Researcher: The target is an HhH-GPD domain-containing protein from Pseudomonadota: MTGLLKARYRSPRLNNKDDALDELFFILLSQMTTGPSYERVYNRLKAAVPNWSQLLKMDLTVLKALIGDAGLANQKAPRMVAIANQLARDFGEVTLEPLQRMTDRDAETFLTTLPGVGLKTAKCVLMYSLGRELLPVDTHVARVSRRLMLVGDAPSRLFVANLEPAVPPDCRYDYHVNVLQHGRELCRPMRPKCPECPLWALCPSAGYSQRQSNAG

The starting minibinder is: SEENELEEYLDDELEEFFEFIEDLLEDNGASNKKKKELKKIYNKPDDNDDKDLEDGQNELLKFAYSNESVDKDDKKELEGRYDRFLKLFEE

This is the structural model for those sequences.
């Protein structure tokens, strides 16, 4: 199953950052916006603020102007400053480098204390930047995984908790990126393109792609 | 924290709603220009937090209804998704 998605989508790189704090801020800028917009904003911001410790003394109006095109600048800008201040207090430096010496559980717990960082964002940072064997579950991963009935039908929080253990650790990165791409391209919310799906023969939800079937 | 989890949930719901509207426009033969307008509405910068999320969905819903001849069953599904989203804002 994962091999078929990997053959189709080839585990694409998603422009994620090697540095964990770079990745965290990249993800926070992506909230409520689309990729081309927030990627451009992140690149402009990183060029203007090459050292995140600069946030500790940065005029908030200037920061809001730098990130305004990503939307929600009045929320995002103070949040980034608050994160920088917390890291300076907790680690003496504006960095997430200490996460490298933490267990997955301790790192997740710490990250979720940061403003605007939930479990999905924490797992993304740890998986993408630190190579941890975690499975972030976004809307695409959840939708595709539910349609495949991999762990049964459960409320969202329990479903997320059940899915990660069901995916072997060495497959979680590939599962995440390929299933995400599959959800964006073929396994769409309203009109899944099941005839083009490489998983058609294995999918218990195949045949619900017809408009009559979805509309009832 | 619970506030962080709620924000991530709302971010996911808005993205799925946007993609649902994209599919609806594609099914109704919408031009690439109209699809780009939808993306602009979704990406519009805003100064308010919680009201901006609800306002953003209202803008997307208005765009879908005003710019396309939308099937009666598709409108009902959109209304159902919107109603479920609104219940998440009710305490």

Modeller: All structures and binding effects here are computed predictions, not experimental measurements.

Researcher: The first trial makes Glu15Phe, Asp23Asn and Asp27Asn in binder helix 1, and Leu53Phe in helix 3. The acids form salt bridges with target Arg184, Arg188 and Arg191 respectively, and the leucine rests against target Met32. What happens?

Modeller: The variant is predicted to bind far worse, so the starting design remains the baseline. It has no reliable placement on the target. Removing several acids that face arginines may be costly, but no single edit can be blamed.

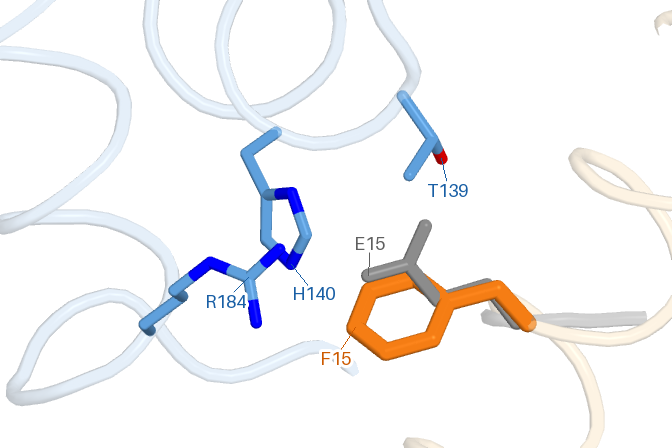
Glu15Phe laid onto the baseline pose near target Thr139, His140 and Arg184, with the old side chain gray, the new one orange and target residues blue. Throughout, dashed lines are the polar contacts of just the one model drawn; the discussion ignores those that don't recur across predictions.

Researcher: What about Glu5Gln, Asp11Ile and Glu15Gln in helix 1, with Gly80Lys in helix 4? Binder Glu5 and Asp11 hydrogen-bond to the target backbone at Leu119 and Met32 respectively. Binder Glu15 meets target His140 and Arg184, while the glycine has no lasting contact.

Modeller: Together they are expected to help, and this becomes the baseline. Binder Gln5 keeps the backbone bond, Ile11 lies against target Gln31, and binder Gln15 gives up the salt bridge. Binder Ser1 and Glu8 gain bonds to the backbone of target Thr112 and Leu119. The start of the helix may sit better with fewer acids.

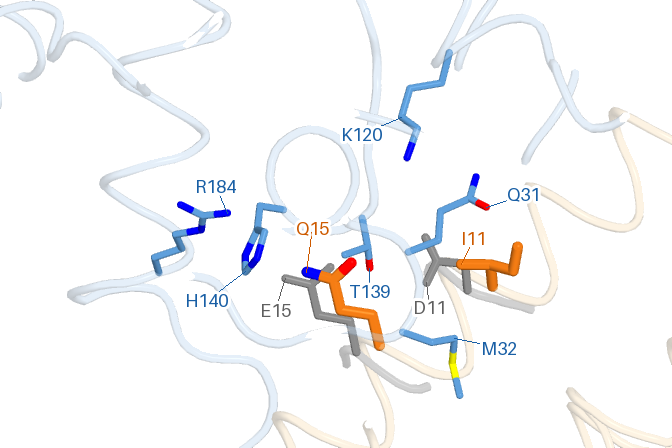
Asp11Ile and Glu15Gln with target Gln31, Met32, Lys120, Thr139, His140 and Arg184.

Researcher: Next come Glu22Met and Leu53Val. The helix 1 glutamate pairs with target Arg188, and the leucine now only grazes target Met32.

Modeller: Predicted binding is about the same, and the baseline stays. Neither new residue holds a contact, which suggests that both old interactions are dispensable.

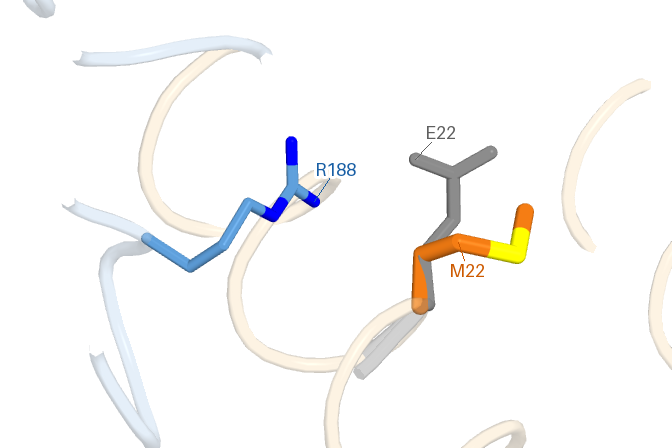
Glu22Met with target Arg188.

Researcher: And Glu16Arg with Phe18Leu, both in helix 1? The glutamate hydrogen-bonds to target Thr139, pairs with Arg143 and touches Pro189. The phenylalanine leans on target Thr34.

Modeller: This pair is expected to hurt greatly and is dropped. The pose is uncertain, but placing a positive charge beside target Arg143 plausibly causes repulsion.

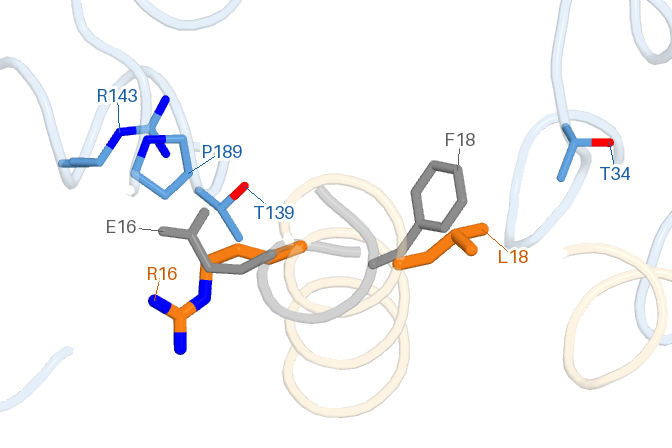
Edits Glu16Arg and Phe18Leu with target Thr34, Thr139, Arg143 and Pro189.

Researcher: How do Asn4Gln and Leu24Trp fare, at opposite ends of helix 1? The asparagine hydrogen-bonds to the backbone of target Thr112, Leu114, Gly116 and Val117. The leucine touches target Met190.

Modeller: The design is predicted to bind worse, so neither is kept. The tryptophan still meets target Met190, but the glutamine loses the bond to target Gly116 and the close fit against that loop. Its extra methylene may be too much for the site, although polar contacts also disappear at binder Glu16, Glu19 and Glu22.

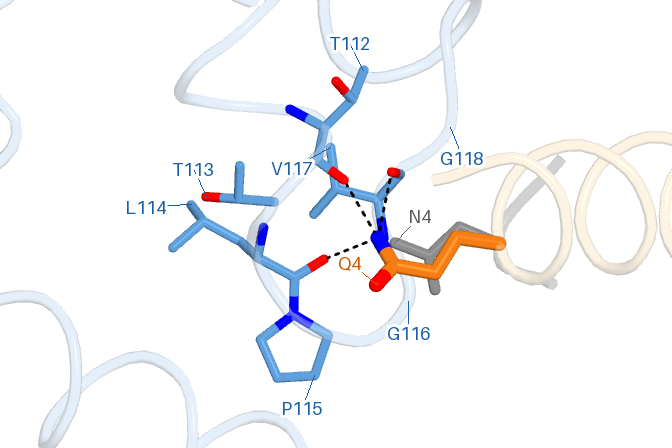
Asn4Gln with target residues Thr112 through Gly118.

Researcher: Another trial combines Asn4Leu, at that same backbone-binding asparagine, with Pro45Trp. The proline sits in a binder loop and brushes target Ala70 and Leu72.

Modeller: The baseline holds, as this variant is predicted to bind far worse. Its contacts cannot be assigned with confidence. Leucine is close to asparagine in size, but its side chain cannot hydrogen-bond, a likely handicap here. The bulky tryptophan may contribute too.

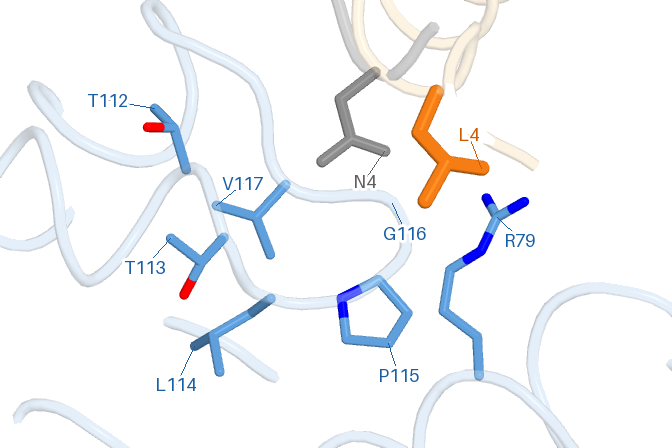
Asn4Leu with target Arg79 and Thr112 through Val117.

Researcher: What of Asp12Tyr, Glu16Gln, Phe20Lys and Glu22Leu, all in helix 1? The acids pair with target Lys120, Arg143 and Arg188 respectively, and the phenylalanine covers target Pro189 and Met190.

Modeller: They are expected to hurt and are not carried forward. No dependable pose emerges. Tyrosine may crowd its site, or lysine may suit the nonpolar proline and methionine patch poorly.

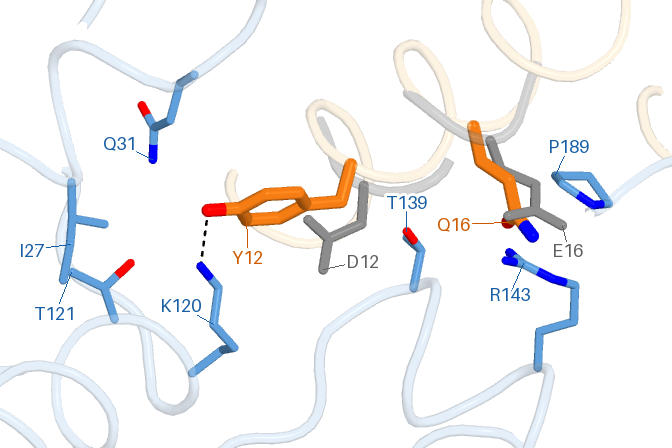
Glu16Gln and Asp12Tyr with target Gln31, Lys120, Thr139, Arg143 and Pro189.

Researcher: Consider Ser1Asp with Glu16His. The binder's first residue makes a backbone-to-backbone hydrogen bond with target Thr112, and the glutamate engages target Thr139, Arg143 and Pro189.

Modeller: This version is predicted to bind worse and is set aside. The aspartate loses the backbone bond. Histidine touches target Thr139 and Pro189 without the old polar interactions, and binder Asp23 loses its bond to target Met190. Either a loosened terminus or an awkward ring could be responsible.

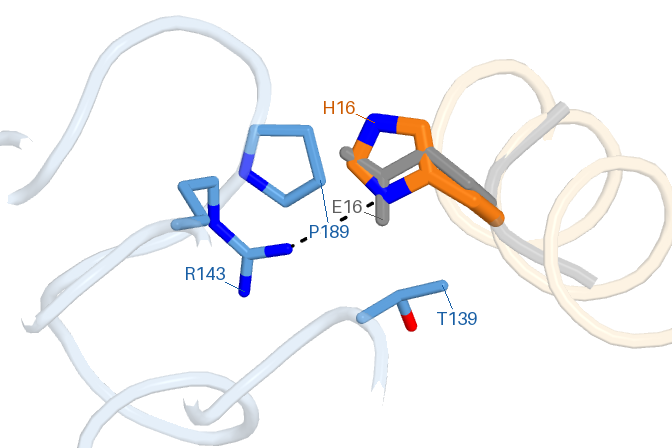
Glu16His with target Thr139, Arg143 and Pro189.

Researcher: Suppose the same glutamate changes through Glu16Leu, alongside Leu14Val, where the helix 1 leucine contacts target Met32?

Modeller: The edits are expected to make little difference, leaving the baseline in place. Valine retains the methionine contact, while the new leucine rests on target Pro189. The salt bridge to target Arg143 therefore seems replaceable, perhaps because leucine suits the proline's nonpolar ring.

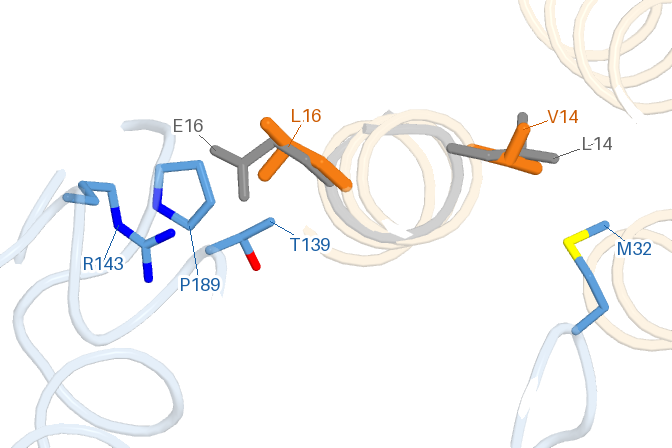
Glu16Leu and Leu14Val with target Met32, Thr139, Arg143 and Pro189.

Researcher: Then there are Asp23Glu and Leu53Trp. The aspartate pairs with target Arg188 and bonds to the backbone of Met190. The leucine skims target Met32.

Modeller: The variant is predicted to bind about as well as the baseline, which stays. Glutamate keeps the salt bridge but loses the backbone bond, and tryptophan reaches target Met32 and Leu72. Gains and losses may cancel.

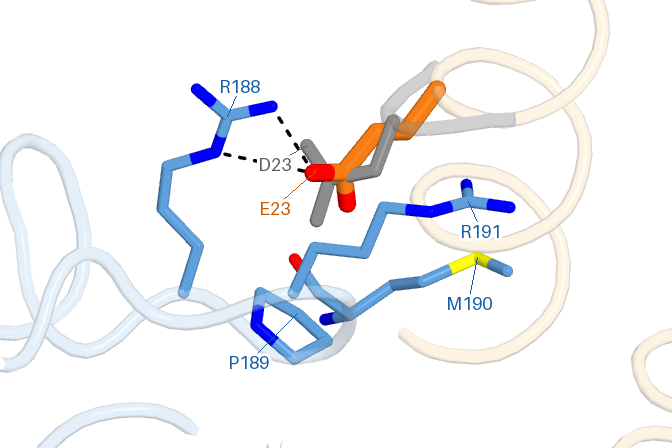
Asp23Glu with target Arg188, Pro189, Met190 and Arg191.

Researcher: What follows from Asn4Arg, Glu7Asp, Glu16Met and Asp23Lys? The asparagine grips the target loop around Gly116. Binder Glu7, in helix 1, engages target Gln75 and Arg79, and the other acids pair with target Arg143 and Arg188.

Modeller: The combination is expected to hurt badly and is discarded. Without a trustworthy pose, the causes are conjecture: arginine may be too large for the loop, and lysine may repel target Arg188.

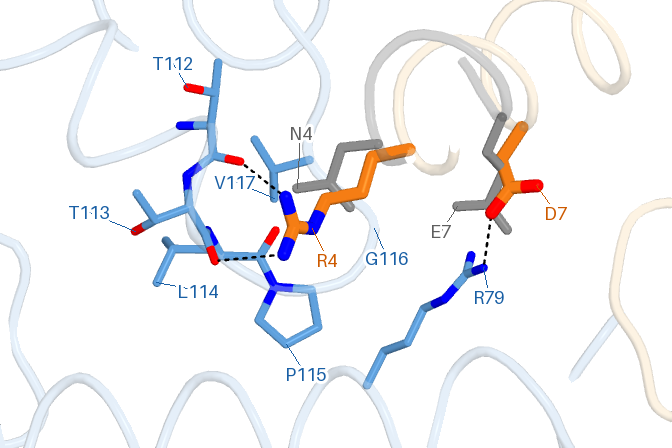
Asn4Arg and Glu7Asp with target Arg79 and Thr112 through Val117.

Researcher: How about Asp12Gln and Asp49Gln? The first aspartate forms a salt bridge with target Lys120. The second, in a binder loop, lightly touches target Gln75.

Modeller: This design is predicted to bind better and becomes the baseline. Binder Gln12 makes only faint contact with target Lys120 and Val137 through Thr139, and binder Gln49 has no stable partner. Binder Ile11 gains contact with target Met32. A neutral amide may sit more comfortably near target Asp138, though neither edit is tested alone.

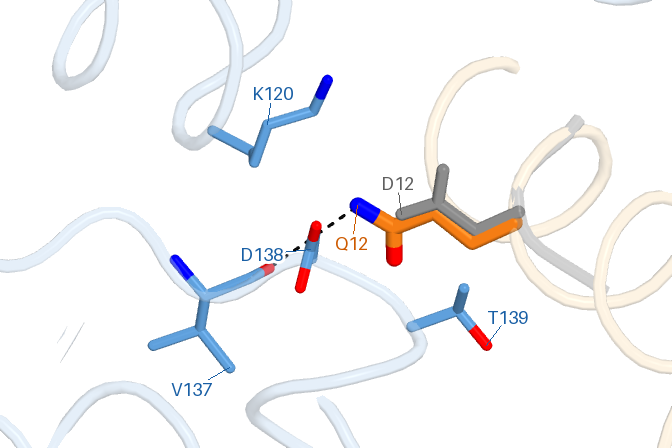
Asp12Gln with target Lys120, Val137, Asp138 and Thr139.

Researcher: Now take Glu19Tyr and Phe20Met in helix 1. The glutamate is only loosely in touch with target His140, Arg188 and Pro189, while the phenylalanine lies over target Pro189 and Met190.

Modeller: The pair is expected to help, and both edits enter the baseline. Tyrosine settles against target Thr139, His140 and Pro189. Methionine preserves the old contacts, and binder Glu77 now reaches target Met190. The tyrosine ring probably covers surface that glutamate used poorly, but the flexible methionine may share the credit.

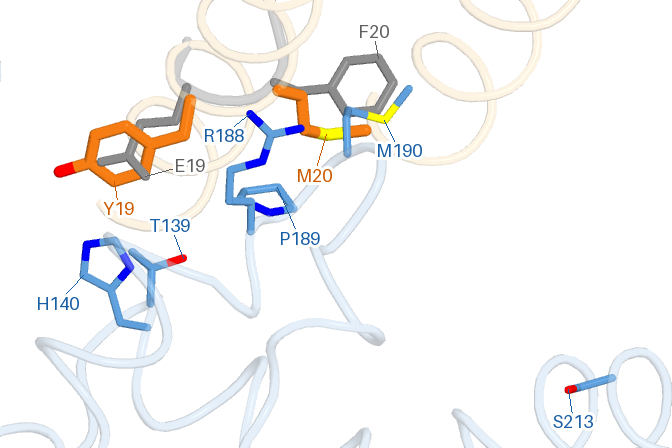
Glu19Tyr and Phe20Met with target Thr139, His140, Arg188, Pro189 and Met190.

Researcher: What about Glu16Asp, Tyr19Arg, Asp27Ser and Asp50Leu? The glutamate and tyrosine share target Thr139 and Pro189, also reaching Arg143 and His140 respectively. Binder Asp27 bridges target Arg188 and Arg191, and the binder's loop residue Asp50 has no persistent contact.

Modeller: With these, the design is predicted to bind far worse, so none is retained. Binder Asp16 keeps the salt bridge and Arg19 hydrogen-bonds to target His140, but both lose target Pro189. Serine forfeits the salt bridges at binder position 27. Poorer packing and lost charge pairing probably add up.

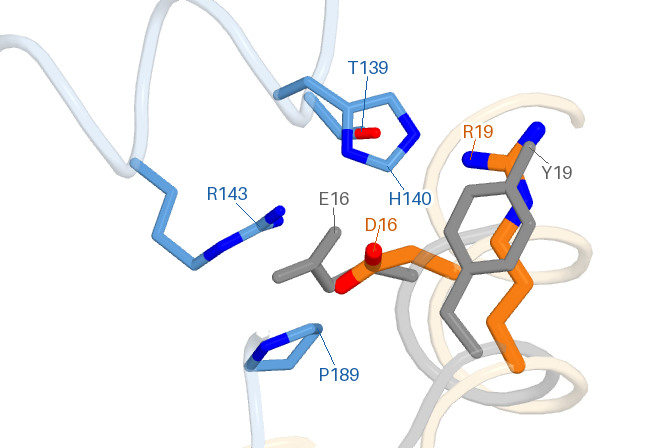
Glu16Asp and Tyr19Arg with target Thr139, His140, Arg143 and Pro189.

Researcher: Asn4Gln appears again, now with Asp74Glu in helix 4. The asparagine still bonds to the target backbone around Gly116, and the aspartate touches target Met190 and pairs with Arg191.

Modeller: These edits are expected to hurt, and the baseline stands. Glutamate keeps the salt bridge but leaves the methionine. Glutamine again loses the bond to target Gly116 and the snug fit, strengthening the inference that this loop prefers the shorter amide.

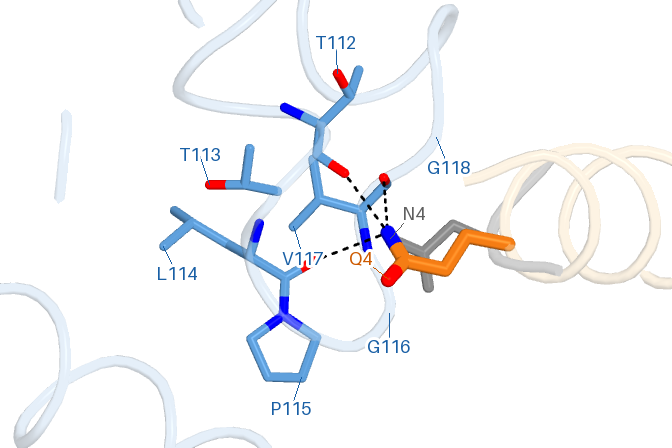
Asn4Gln beside target Thr112 through Gly118.

Researcher: And Tyr9Thr with Asp47Asn? The helix 1 tyrosine lies against target Ser156 and Arg157, and the loop aspartate grazes target Asn74.

Modeller: Predicted binding hardly changes, so the baseline is kept. Threonine loses the tyrosine's contacts, and asparagine only brushes target Leu72, Asn74 and Gln75. Both positions may be peripheral, or a new contact between binder Phe18 and target Thr34 may compensate.

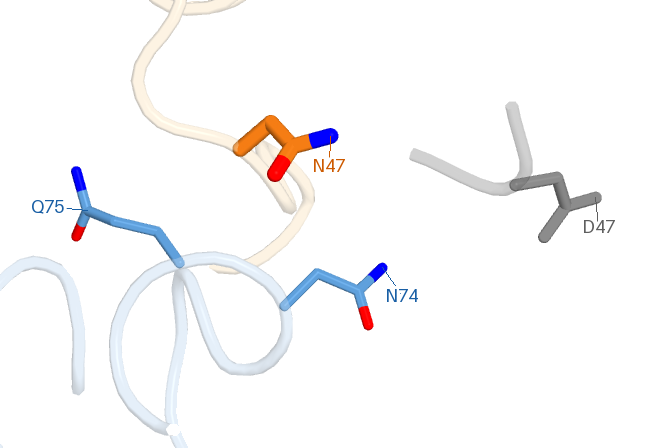
Asp47Asn near target Asn74 and Gln75, with the old binder laid onto the new pose.

Researcher: How do Asn28Ser and Lys51Leu compare? The helix 1 asparagine hydrogen-bonds to target Arg191, while the loop lysine has no regular target partner.

Modeller: They are expected to be roughly neutral and are not adopted. Serine loses the bond, while leucine finds target Leu72 and Gln75. Binder Glu7 also loses its bond to target Gln75, so this looks like an even trade.

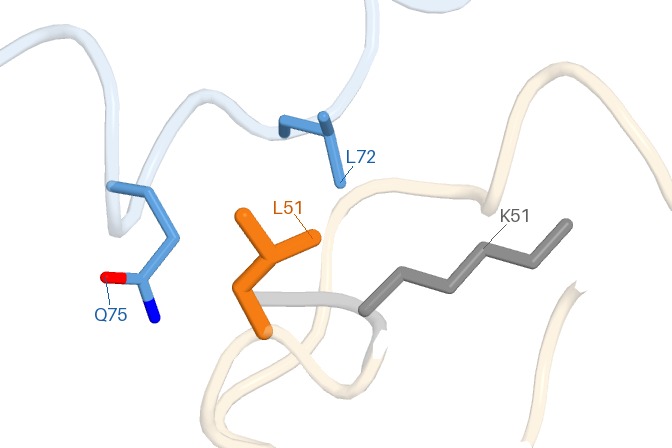
Lys51Leu with target Leu72 and Gln75.

Researcher: What happens with Asn48Gln in the binder loop and Phe63Leu in helix 3? Neither old residue consistently touches the target.

Modeller: The variant is predicted to bind far worse, and the baseline remains. Neither replacement engages the target, though binder Asp27 loses its salt bridge to target Arg191. The contacts at the edited sites do not explain the result. A disturbed binder fold is one possibility.

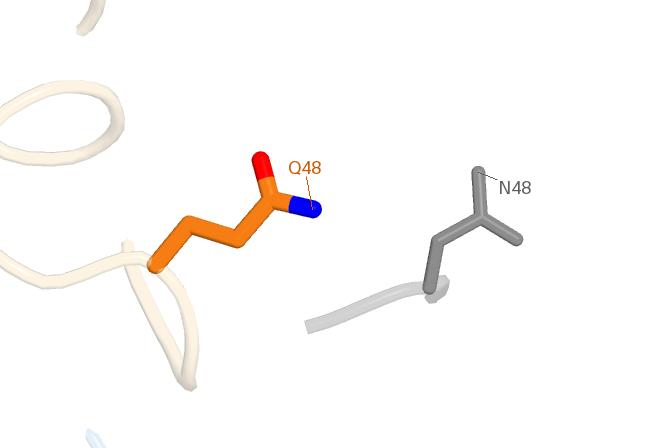
Asn48Gln with the old binder laid onto the new pose and no target residue close enough to draw.

Researcher: Which design is best overall?

Modeller: The one carrying Glu5Gln, Asp11Ile, Asp12Gln, Glu15Gln, Glu19Tyr, Phe20Met, Asp49Gln and Gly80Lys. It is predicted to bind far better than the start, with a confidently modelled interface.

Its sequence is: SEENQLEEYLIQELQEFFYMIEDLLEDNGASNKKKKELKKIYNKPDDNQDKDLEDGQNELLKFAYSNESVDKDDKKELEKRYDRFLKLFEE

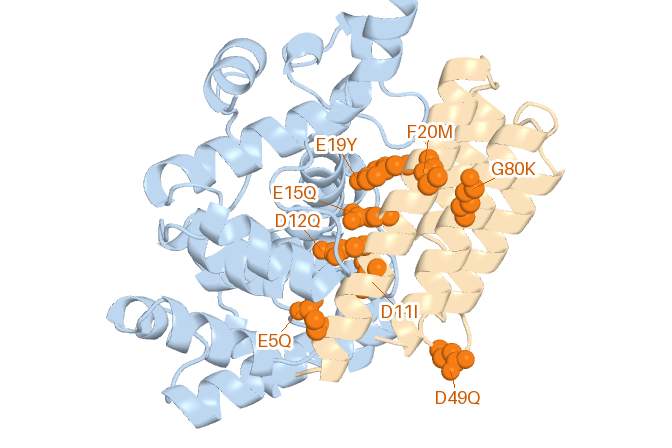
The final complex, with the target pale blue, the binder pale orange and side chains that differ from the start as orange spheres.

Researcher: So what does this target want from a binder?

Modeller: The predictions favor an interface carried mainly by helix 1. Near its start, they favor polar groups that hydrogen-bond to the target backbone from Thr112 to Thr121, supplied chiefly by binder Asn4 and the never-edited Glu8. Binder Glu7 pairs with target Arg79 nearby.

In the middle, the favored set is neutral: binder Ile11, Gln12 and Gln15. Binder Glu16 meets target Arg143, though leucine is tolerated in its place. Further along, binder Tyr19 and Met20 give aromatic and nonpolar cover to target His140, Pro189 and Met190, while binder Asp23, Asp27 and Asp74 present acids to the target loop bearing Arg188 and Arg191.

The predictions argue against replacing binder Asn4, putting positive charges at binder positions 16, 19, 20 or 23, and removing the acid at 27. They also suggest care with residues away from the interface. Since every trial combines edits, each of these preferences remains an inference.